User: I have two sequences to work from. The target is the DUF3343 domain-containing protein from a Spirochaetota bacterium, possibly just one domain of it: MNYYLLLLPSVHDVMKAEKILLNAGVNLNVIATPREISHNCGVVIRFESSNLHKLLALLEELPVEKKVFKKVDDNVYVEVIQE
The starting binder is a nanobody: QVQLQESGGGLVQAGGSLRLSCAASGSNFRILSMGWYRQAPGKEREFVAGIEDDGSTDYADSVKGRFTISRDNAKNTVYLQMNSLKPEDTAVYYCAVLALRPPSSGGRLLKAYYYWGQGTQVTVSS

Predicted starting complex, target first:
Amino acid sequence: MNYYLLLLPSVHDVMKAEKILLNAGVNLNVIATPREISHNCGVVIRFESSNLHKLLALLEELPVEKKVFKKVDDNVYVEVIQE
Amino acid sequence: QVQLQESGGGLVQAGGSLRLSCAASGSNFRILSMGWYRQAPGKEREFVAGIEDDGSTDYADSVKGRFTISRDNAKNTVYLQMNSLKPEDTAVYYCAVLALRPPSSGGRLLKAYYYWGQGTQVTVSS
Repeated sequence: MNYYLLLLPSVHDVMKAEKILLNAGVNLNVIATPREISHNCGVVIRFESSNLHKLLALLEELPVEKKVFKKVDDNVYVEVIQE
Repeated sequence: QVQLQESGGGLVQAGGSLRLSCAASGSNFRILSMGWYRQAPGKEREFVAGIEDDGSTDYADSVKGRFTISRDNAKNTVYLQMNSLKPEDTAVYYCAVLALRPPSSGGRLLKAYYYWGQGTQVTVSS
């Protein structure tokens, strides 16, 4: 099963992003950050939408660093480079 | 580098059909996601349809039931079958591809990049 992960700098940012996305009807889960990903925050937002650009547009009101990863194989994540 | 070749746009009467194609070519890449976006004059570019490497699909509400996205992995080509076309479907349609390139520079980080086509015009007359 393929999915995307949204990494944010803090748990506070994750909670704010979750609220914005749920209000817009985005199907998501908050999960523990996989150990394969180097990060400062232990939780990430998991989502399965192929419309990453819509998700990021919804989060423009949250002006923090955002990193996106895609699961490509078991325990293999790749960073999706924006811009 | 990944190059995208879009085709299939044109002028069609309302209620008609068109099929868009986008072929991805280049060296040493793995396609993770393919999709279609559109931009009408004076409007922002909007998502139309996407297909992931596991075959799962997603559609904008405005096209669901009328448009079908599919891919041919042997040809690295994505298709958008557009049925029951309406004048409000008039736009430039853009192919977008998320592609993984192997780390050829000795780096250990796996990165995927978006590539965009130049767009193909679809015009639906009433």
Which part of the target does it sit on?

Model: Mostly a strand surface and the helix end beside it. The binder's third loop (CDR3) runs along the target's Val78 to Ile81, with Leu110 and Ala112 making backbone-to-backbone hydrogen bonds there. In its second loop (CDR2), Glu52 and Asp53 form salt bridges with the target's Lys70 and reach Tyr4 and Asn2. Framework residues Tyr37 and Trp116 meet His53 on the helix. Numbers simply count along each chain shown, not in an antibody scheme. The structures are modelled, and any change in binding is a prediction, not a measurement.

User: Start with CDR3. Tyr113 lies against the target's Ile81. Does the Tyr113 to Glu variant show enhanced predicted affinity over the starting design?

Model: No, diminished, so the start remains the best design so far. Glu113 still touches Ile81, but the pose shifts and neighbouring Tyr114 loses Leu52 and His53. A likely reason is that a charged side chain suits greasy Ile81 less well than an aromatic ring does.

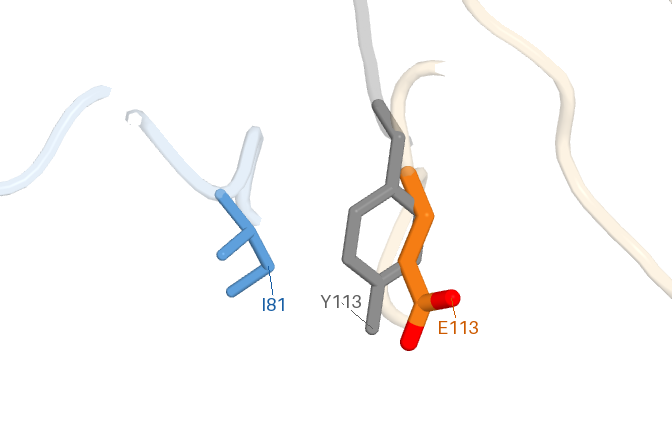
Close-up of Tyr113 to Glu, with the old side chain gray, the new one orange and the target's Ile81 blue. In every panel, a dashed line is a polar contact in that particular model; only those that persist from model to model count as bonds in the text.

User: Next, a double variant: Ala112 to Leu with Tyr113 to Arg. Ala112 has backbone hydrogen bonds with the target's Glu79 and Ile81, and Tyr113 rests on Ile81. Hypothetically, would this pair make the binder better or worse at binding the target?

Model: Much worse, by prediction, and neither mutation is kept. The model finds no dependable placement for the binder, so there are no new contacts to read. Leu is bulkier than Ala and Arg brings charge; either could be to blame, and the pair alone can't say which.

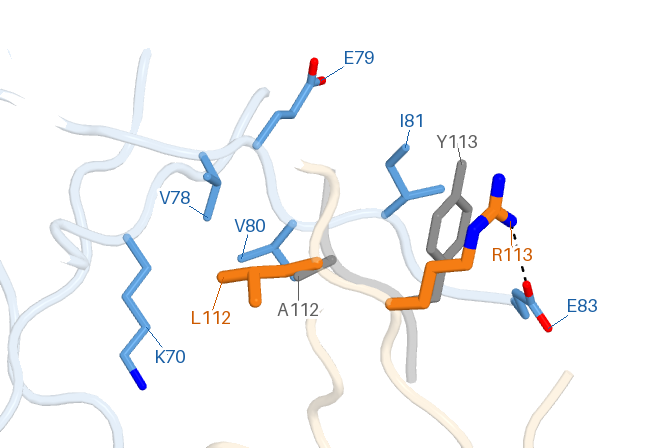
Close-up of Ala112 to Leu and Tyr113 to Arg, with the target's Lys70, Val78, Glu79, Val80, Ile81 and Glu83.

User: Take position 112 alone, then, with the same backbone bonds to Glu79 and Ile81 at stake. Should Ala112 to Arg go into the affinity-maturation round?

Model: No; it is predicted to undermine binding badly. The starting design stays in front. Once more the modelled pose can't be trusted, so the contacts explain little. Arg is far larger than Ala and charged, and this stretch of CDR3 probably has little room for it.

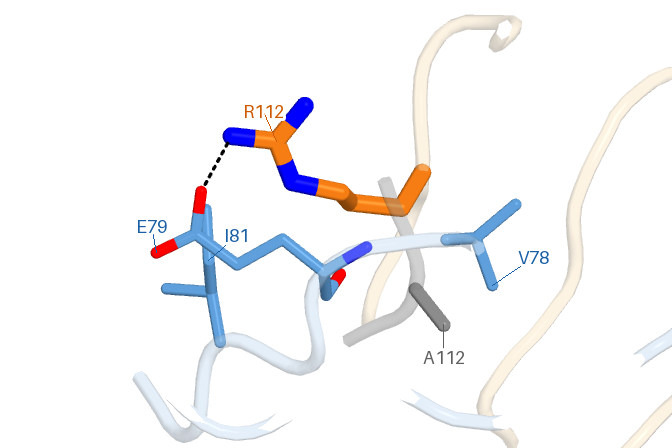
Close-up of Ala112 to Arg beside the target's Val78, Glu79 and Ile81.

User: What about a greasy residue there, without the change at 113? Your verdict on Ala112 to Leu, which puts those same two backbone bonds at risk: a help, a hindrance or neither?

Model: A serious hindrance, according to the prediction, and it is dropped. No reliable pose emerges here either. This variant shows that Leu112 is enough by itself to spoil the modelled binding, whatever Arg113 added in the earlier pair. Since Leu carries no charge, size is the likelier problem.

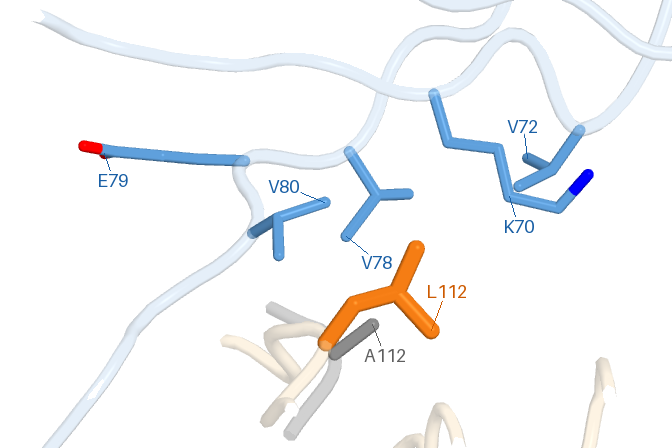
Close-up of Ala112 to Leu, with the target's Lys70, Val72, Val78, Glu79 and Val80.

User: Then a smaller step at 112, Ala to Val, joined with Leu32 to Met in CDR1. Leu32 lies against the target's Lys70 and Val72, while Ala112 keeps its backbone bonds to Glu79 and Ile81. Is the pair expected to improve affinity?

Model: No, affinity is predicted to drop sharply, and the start is still the best design so far. The model offers no credible arrangement of the two chains. Val is also bulkier than Ala, which fits the other changes at 112, but Met32 came along too and its share is unknown.

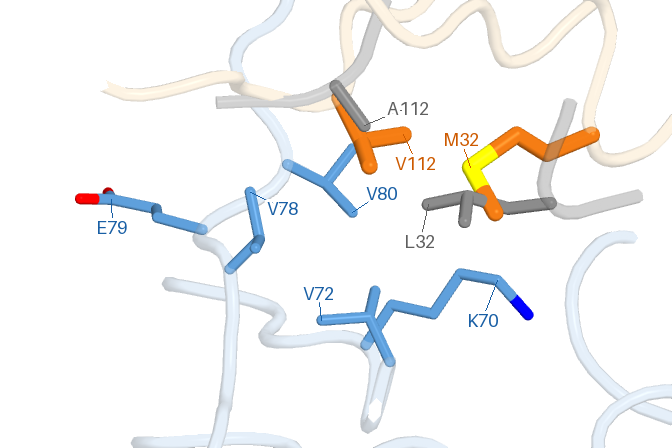
Close-up of Ala112 to Val and Leu32 to Met, with the target's Lys70, Val72, Val78, Glu79 and Val80.

User: Now leave 112 alone and pair Leu32 to Ile with Lys111 to Val. Leu32 touches Lys70 and Val72 on the target, and Lys111 touches Ile81. Will the target be bound less tightly?

Model: Yes, much less tightly, as far as the model can tell, so both mutations are set aside. Yet Ile32 still meets Lys70 and Val72, and Val111 still meets Ile81. The pose shifts, but these contacts don't explain so large a loss, nor do they show which mutation matters more.

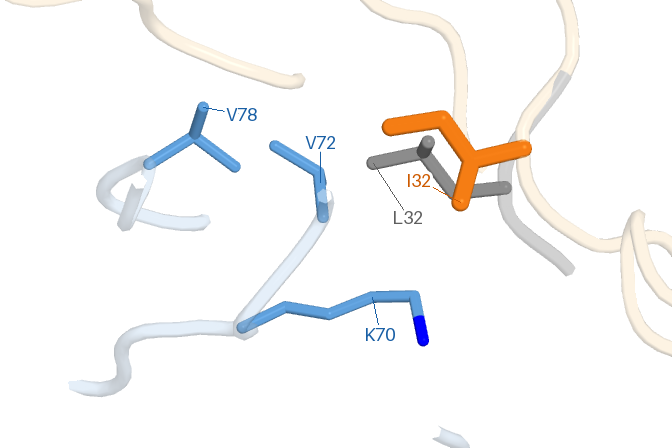
Close-up of Leu32 to Ile beside the target's Lys70, Val72 and Val78.

User: Consider Arg30 to Ile together with Asp53 to Thr. Arg30 only grazes the target's Val72 and Asp73; Asp53 hydrogen-bonds to Asn2 and has a salt bridge with Lys70. Does this variant show enhanced predicted affinity?

Model: No, diminished, and the starting design holds its place. Neither new residue keeps a steady contact with the target. Thr has no charge to offer Lys70, so the lost salt bridge is a plausible cause, though Ile30 may contribute. Tyr114 gains a hydrogen bond to Tyr4, apparently without making up the difference.

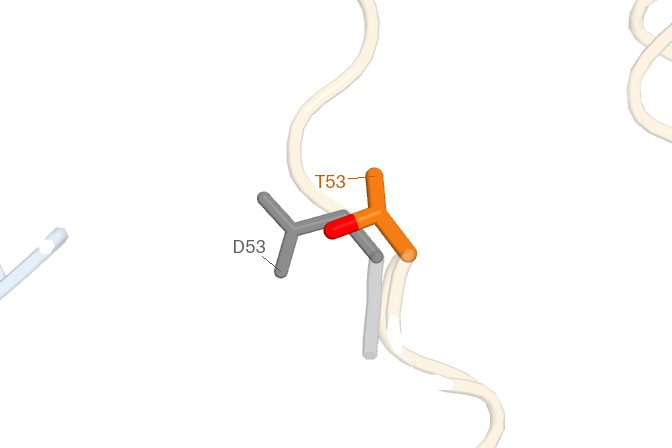
Close-up of Asp53 to Thr, with the old binder laid onto the new pose and no target residue near enough to draw.

User: Elsewhere in CDR2, Gly50 has no steady contact with the target. Hypothetically, would Gly50 to Asp make this binder better or worse at binding?

Model: Better, by prediction, so Asp50 is carried forward in the new best design so far. Asp50 hydrogen-bonds to the target's His53, and Glu52 now also touches Ser49. Tyr114 gives up Leu52 and His53. Probably a polar, acidic side chain gives His53 a partner that Gly, having no side chain, could not.

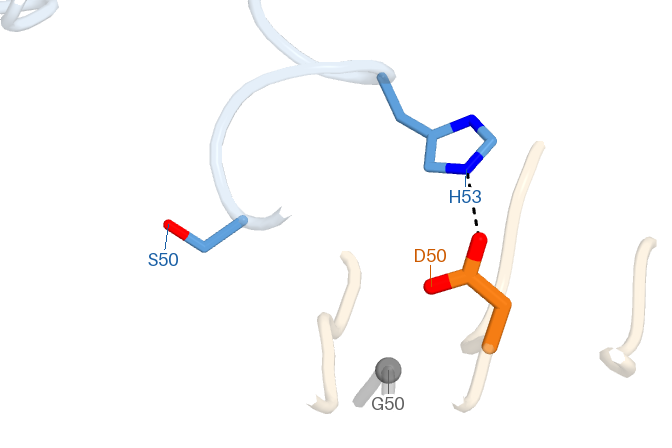
Close-up of Gly50 to Asp, with the target's Ser50 and His53.

User: With Asp50 in place, return to Ala112 and its backbone bonds to Glu79 and Ile81. Should Ala112 to Ile go into the affinity-maturation round?

Model: No; the prediction has it undermining binding severely, and the Asp50 design stands. This time there is a pose to inspect. Ile112 keeps both backbone bonds and even touches Lys70, Val78 and Val80. But the binder shifts, Leu32 leaves Lys70 and Val72, and Arg30 loses a salt bridge with Asp73. The added bulk may be pushing neighbours out of place.

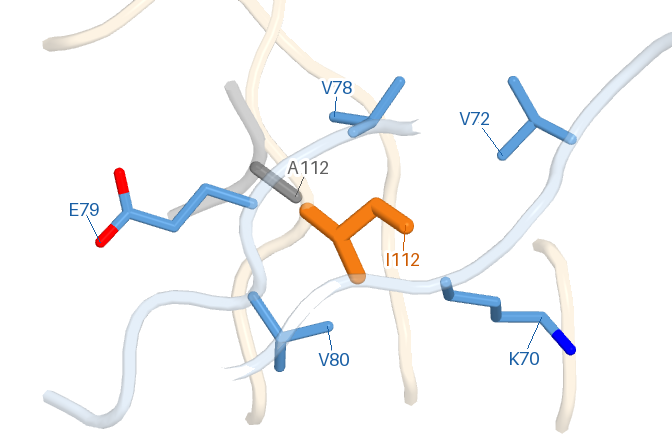
Close-up of Ala112 to Ile, with the target's Lys70, Val72, Val78, Glu79 and Val80.

User: Another pair: Leu110 to Phe and Ala112 to Lys. Leu110 lies on the target's Val78 and has a backbone bond with Glu79; Ala112 has its two backbone bonds. A help, a hindrance or neither?

Model: A strong hindrance, the model suggests, and neither is adopted. It gives no pose worth interpreting. Both side chains are larger than the ones they replace, so crowding is a fair guess, but the effect of Phe110 can't be separated from that of Lys112.

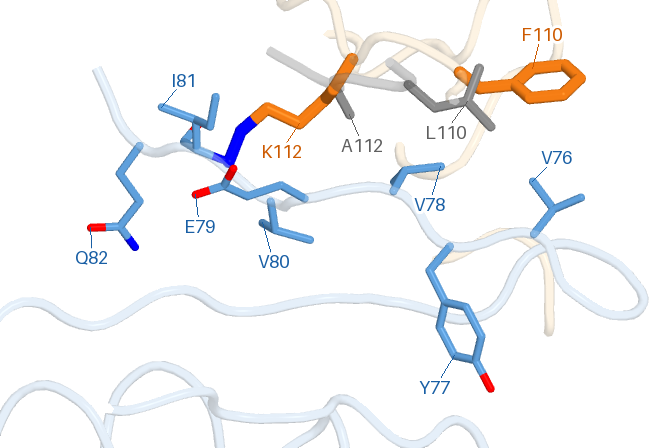
Close-up of Ala112 to Lys and Leu110 to Phe, with the target's Val76, Tyr77, Val78, Glu79, Val80, Ile81 and Gln82.

User: Back to CDR2, where Asp58 rests against the target's Ser50. Does Asp58 to Glu improve the predicted affinity?

Model: Yes, affinity is predicted to improve, and Glu58 joins Asp50 in the best design so far. Glu58 reaches Ser50, Asn51, Leu52 and His53, hydrogen-bonding to His53 and to the backbone of Leu52, His53 and Lys54. Asp50 loses its own bond to His53. Glu has the same charge as Asp but is longer, which likely lets it reach more of the helix end.

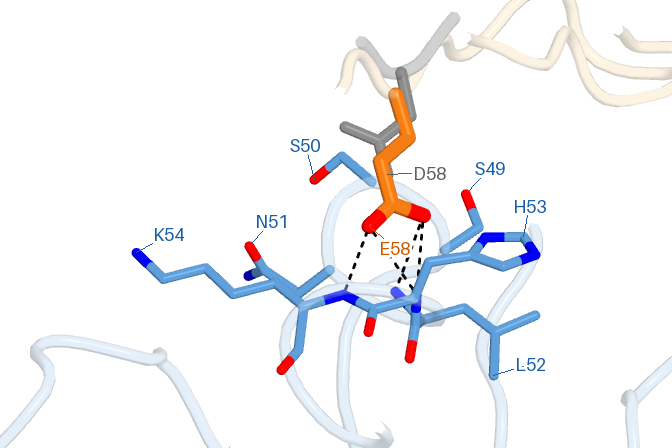
Close-up of Asp58 to Glu, with the target's Ser49, Ser50, Asn51, Leu52, His53 and Lys54.

User: Asp54, also in CDR2, touches the target's Asn2 and hydrogen-bonds to its backbone. Will the target be bound less tightly after Asp54 to His?

Model: Yes, far less tightly, by prediction, so Asp54 stays. His54 has no steady contact with the target. Asp53 also loses its bond to Asn2 and its salt bridge with Lys70, although Glu52 picks up a bond to Asn2. Replacing the small acid with a larger ring probably disturbs this corner.

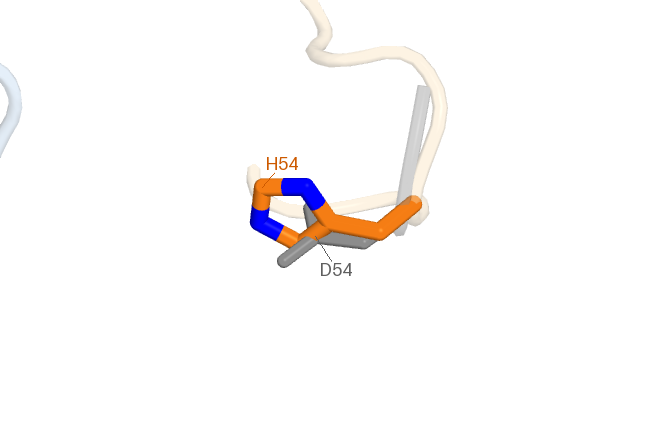
Close-up of Asp54 to His, with the old binder laid onto the new pose and no target residue near enough to draw.

User: Try Leu32 to Val with Leu100 to Tyr. Leu32 lies on the target's Lys70 and Val72, and Leu100 on Val78. Does this double variant show enhanced predicted affinity over the best design so far?

Model: Yes, enhanced, and both mutations are carried forward alongside Asp50 and Glu58. Val32 keeps only Lys70, while Tyr100 spans Val72 and Val78. Glu52 and Asp54 gain hydrogen bonds to Asn2, and Arg108 now meets Glu36. The larger aromatic side chain may cover more of the greasy strand, but the pair doesn't prove that Tyr100 is responsible.

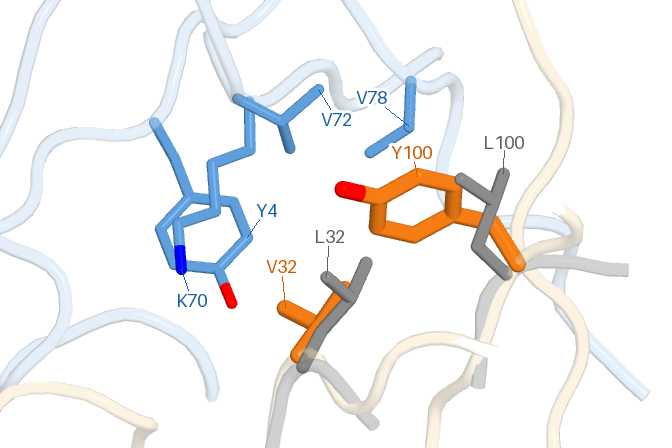
Close-up of Leu32 to Val and Leu100 to Tyr, with the target's Tyr4, Lys70, Val72 and Val78.

User: Now Glu58 to Gln with Leu109 to Phe. Glu58 has its network around Leu52, His53 and Lys54; Leu109 lies on the target's Phe69 and Tyr77. Hypothetically, better or worse?

Model: Much worse, the prediction says, so Glu58 and Leu109 remain. Gln58 touches only Ser49 and Ser50, and Phe109 has no steady contact. Asp50 regains its bond to His53, evidently not enough to compensate. Losing the negative charge at 58 may hurt, but Phe109 could be equally at fault.

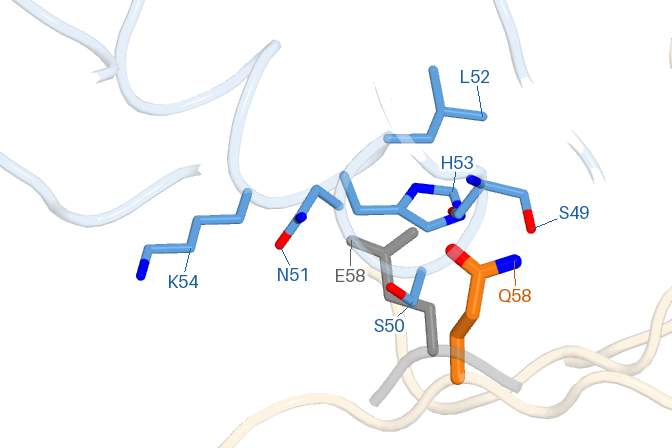
Close-up of Glu58 to Gln, with the target's Ser49, Ser50, Asn51, Leu52, His53 and Lys54.

User: Next, Arg108 to Pro with Leu109 to Ile. Arg108 touches the target's Glu36 and Asn75, hydrogen-bonds to the backbone of Asp74 and shares a backbone bond with Tyr77. Leu109 touches Phe69 and Tyr77. Should the pair go into the maturation round?

Model: Optional; predicted binding is about the same, and the best design so far is left unchanged. Pro108 keeps Glu36 and the backbone bond with Tyr77, while Ile109 lies on Ile37 and Phe69. Ile is as greasy as Leu, which may help the loop tolerate the swap.

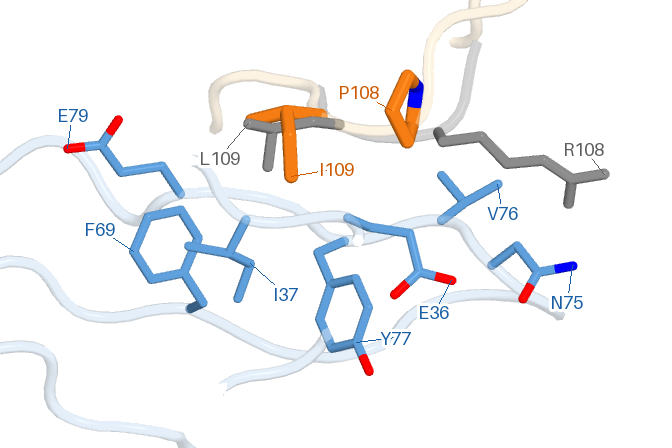
Close-up of Arg108 to Pro and Leu109 to Ile, with the target's Glu36, Ile37, Phe69, Asn75, Val76, Tyr77 and Glu79.

User: Tyr114 now makes only light contact with the target's His53, Val80 and Ile81. What is your verdict on Tyr114 to Ile: a help, a hindrance or neither?

Model: A marked hindrance, by prediction, and Tyr114 is retained. Ile114 rests on Val80, and Arg108 loses Glu36. Ile lacks the ring and the polar group of Tyr, which may matter, but such light contacts don't really account for a drop this large.

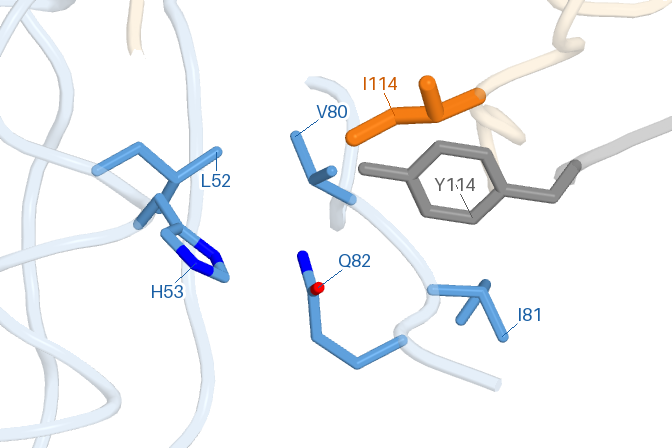
Close-up of Tyr114 to Ile, with the target's Leu52, His53, Val80, Ile81 and Gln82.

User: Lys111 lies against the target's Ile81. Is Lys111 to Gln expected to improve affinity?

Model: No, affinity is predicted to hold steady, so Lys111 is kept by default. Gln111 rests on Ile81 just as Lys did. The positive charge seems dispensable here.

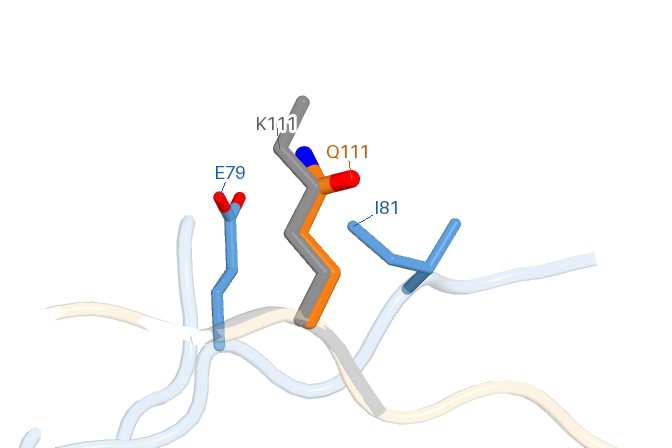
Close-up of Lys111 to Gln, with the target's Glu79 and Ile81.

User: Finally for position 100, undo one half of the earlier pair. Tyr100 lies on the target's Val72 and Val78. With Val32 kept, will the target be bound less tightly after Tyr100 to Leu?

Model: Yes, much less tightly, according to the model, so Tyr100 stays. Leu100 touches Val78 but not Val72, Asp53 loses its salt bridge with Lys70, and Asp54 loses its bond to the backbone of Asn2. This isolates Tyr100: with Val32 present, the predicted gain depends on the aromatic residue, probably through its greater reach.

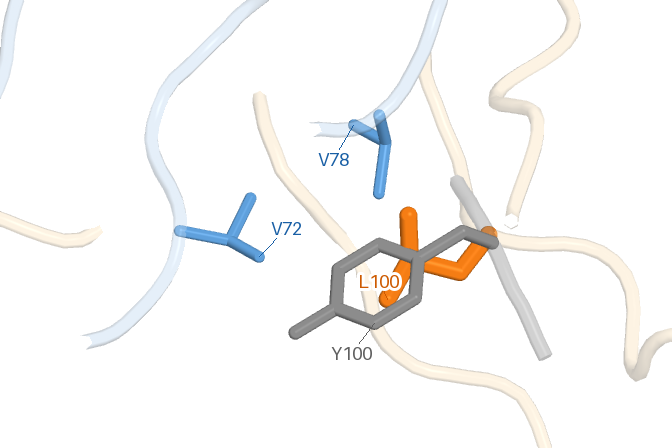
Close-up of Tyr100 to Leu, with the target's Val72 and Val78.

User: Which design comes out on top overall?

Model: The one carrying Leu32 to Val, Gly50 to Asp, Asp58 to Glu and Leu100 to Tyr. It is predicted to bind far better than the start, with a confidently modelled interface. Whether it binds in reality is unknown. Its sequence is: QVQLQESGGGLVQAGGSLRLSCAASGSNFRIVSMGWYRQAPGKEREFVADIEDDGSTEYADSVKGRFTISRDNAKNTVYLQMNSLKPEDTAVYYCAVLAYRPPSSGGRLLKAYYYWGQGTQVTVSS

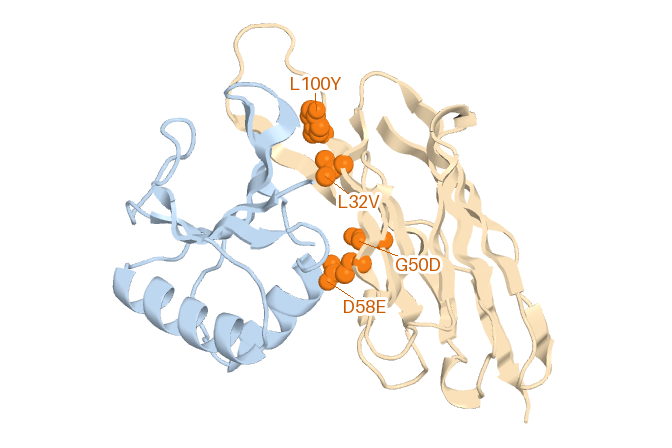
The whole final complex, with the target pale blue, the binder pale orange and the side chains that differ from the start shown as orange spheres.

User: So what does this target want from a binder?

Model: The predictions favor three things. First, acids in CDR2. Asp54 serves Asn2, and His there is strongly disfavored. Glu52 and Asp53 pair with Lys70; Thr at 53 looks poor, though it was only seen beside Ile30. At 58, long, charged Glu beats Asp, while the case against Gln is clouded by Phe109. Asp50 helps over Gly, even though its bond to His53 is absent from the final model.

Second, a CDR3 that lies flat along the strand. Position 112 should stay as small as Ala: Leu, Ile and Arg each fail alone, and Val and Lys fail in pairs. Ile fails even with the backbone bonds intact, so those bonds are not sufficient.

Third, aromatic residues where CDR3 meets greasy surface. Tyr100 over Val72 and Val78 is the clearest case. Tyr114 should also stay, for reasons the contacts leave unclear, and Tyr113 is preferred to Glu against Ile81.

Some positions are more forgiving. Gln can replace Lys111, and Pro108 with Ile109 is tolerated as a pair. Position 32 remains uncertain: Val is accepted alongside Tyr100, while Ile and Met appear only in failing pairs. What to avoid, then, is bulk at 112, lost acids facing Asn2 and Lys70, and a shorter, non-aromatic side chain at 100.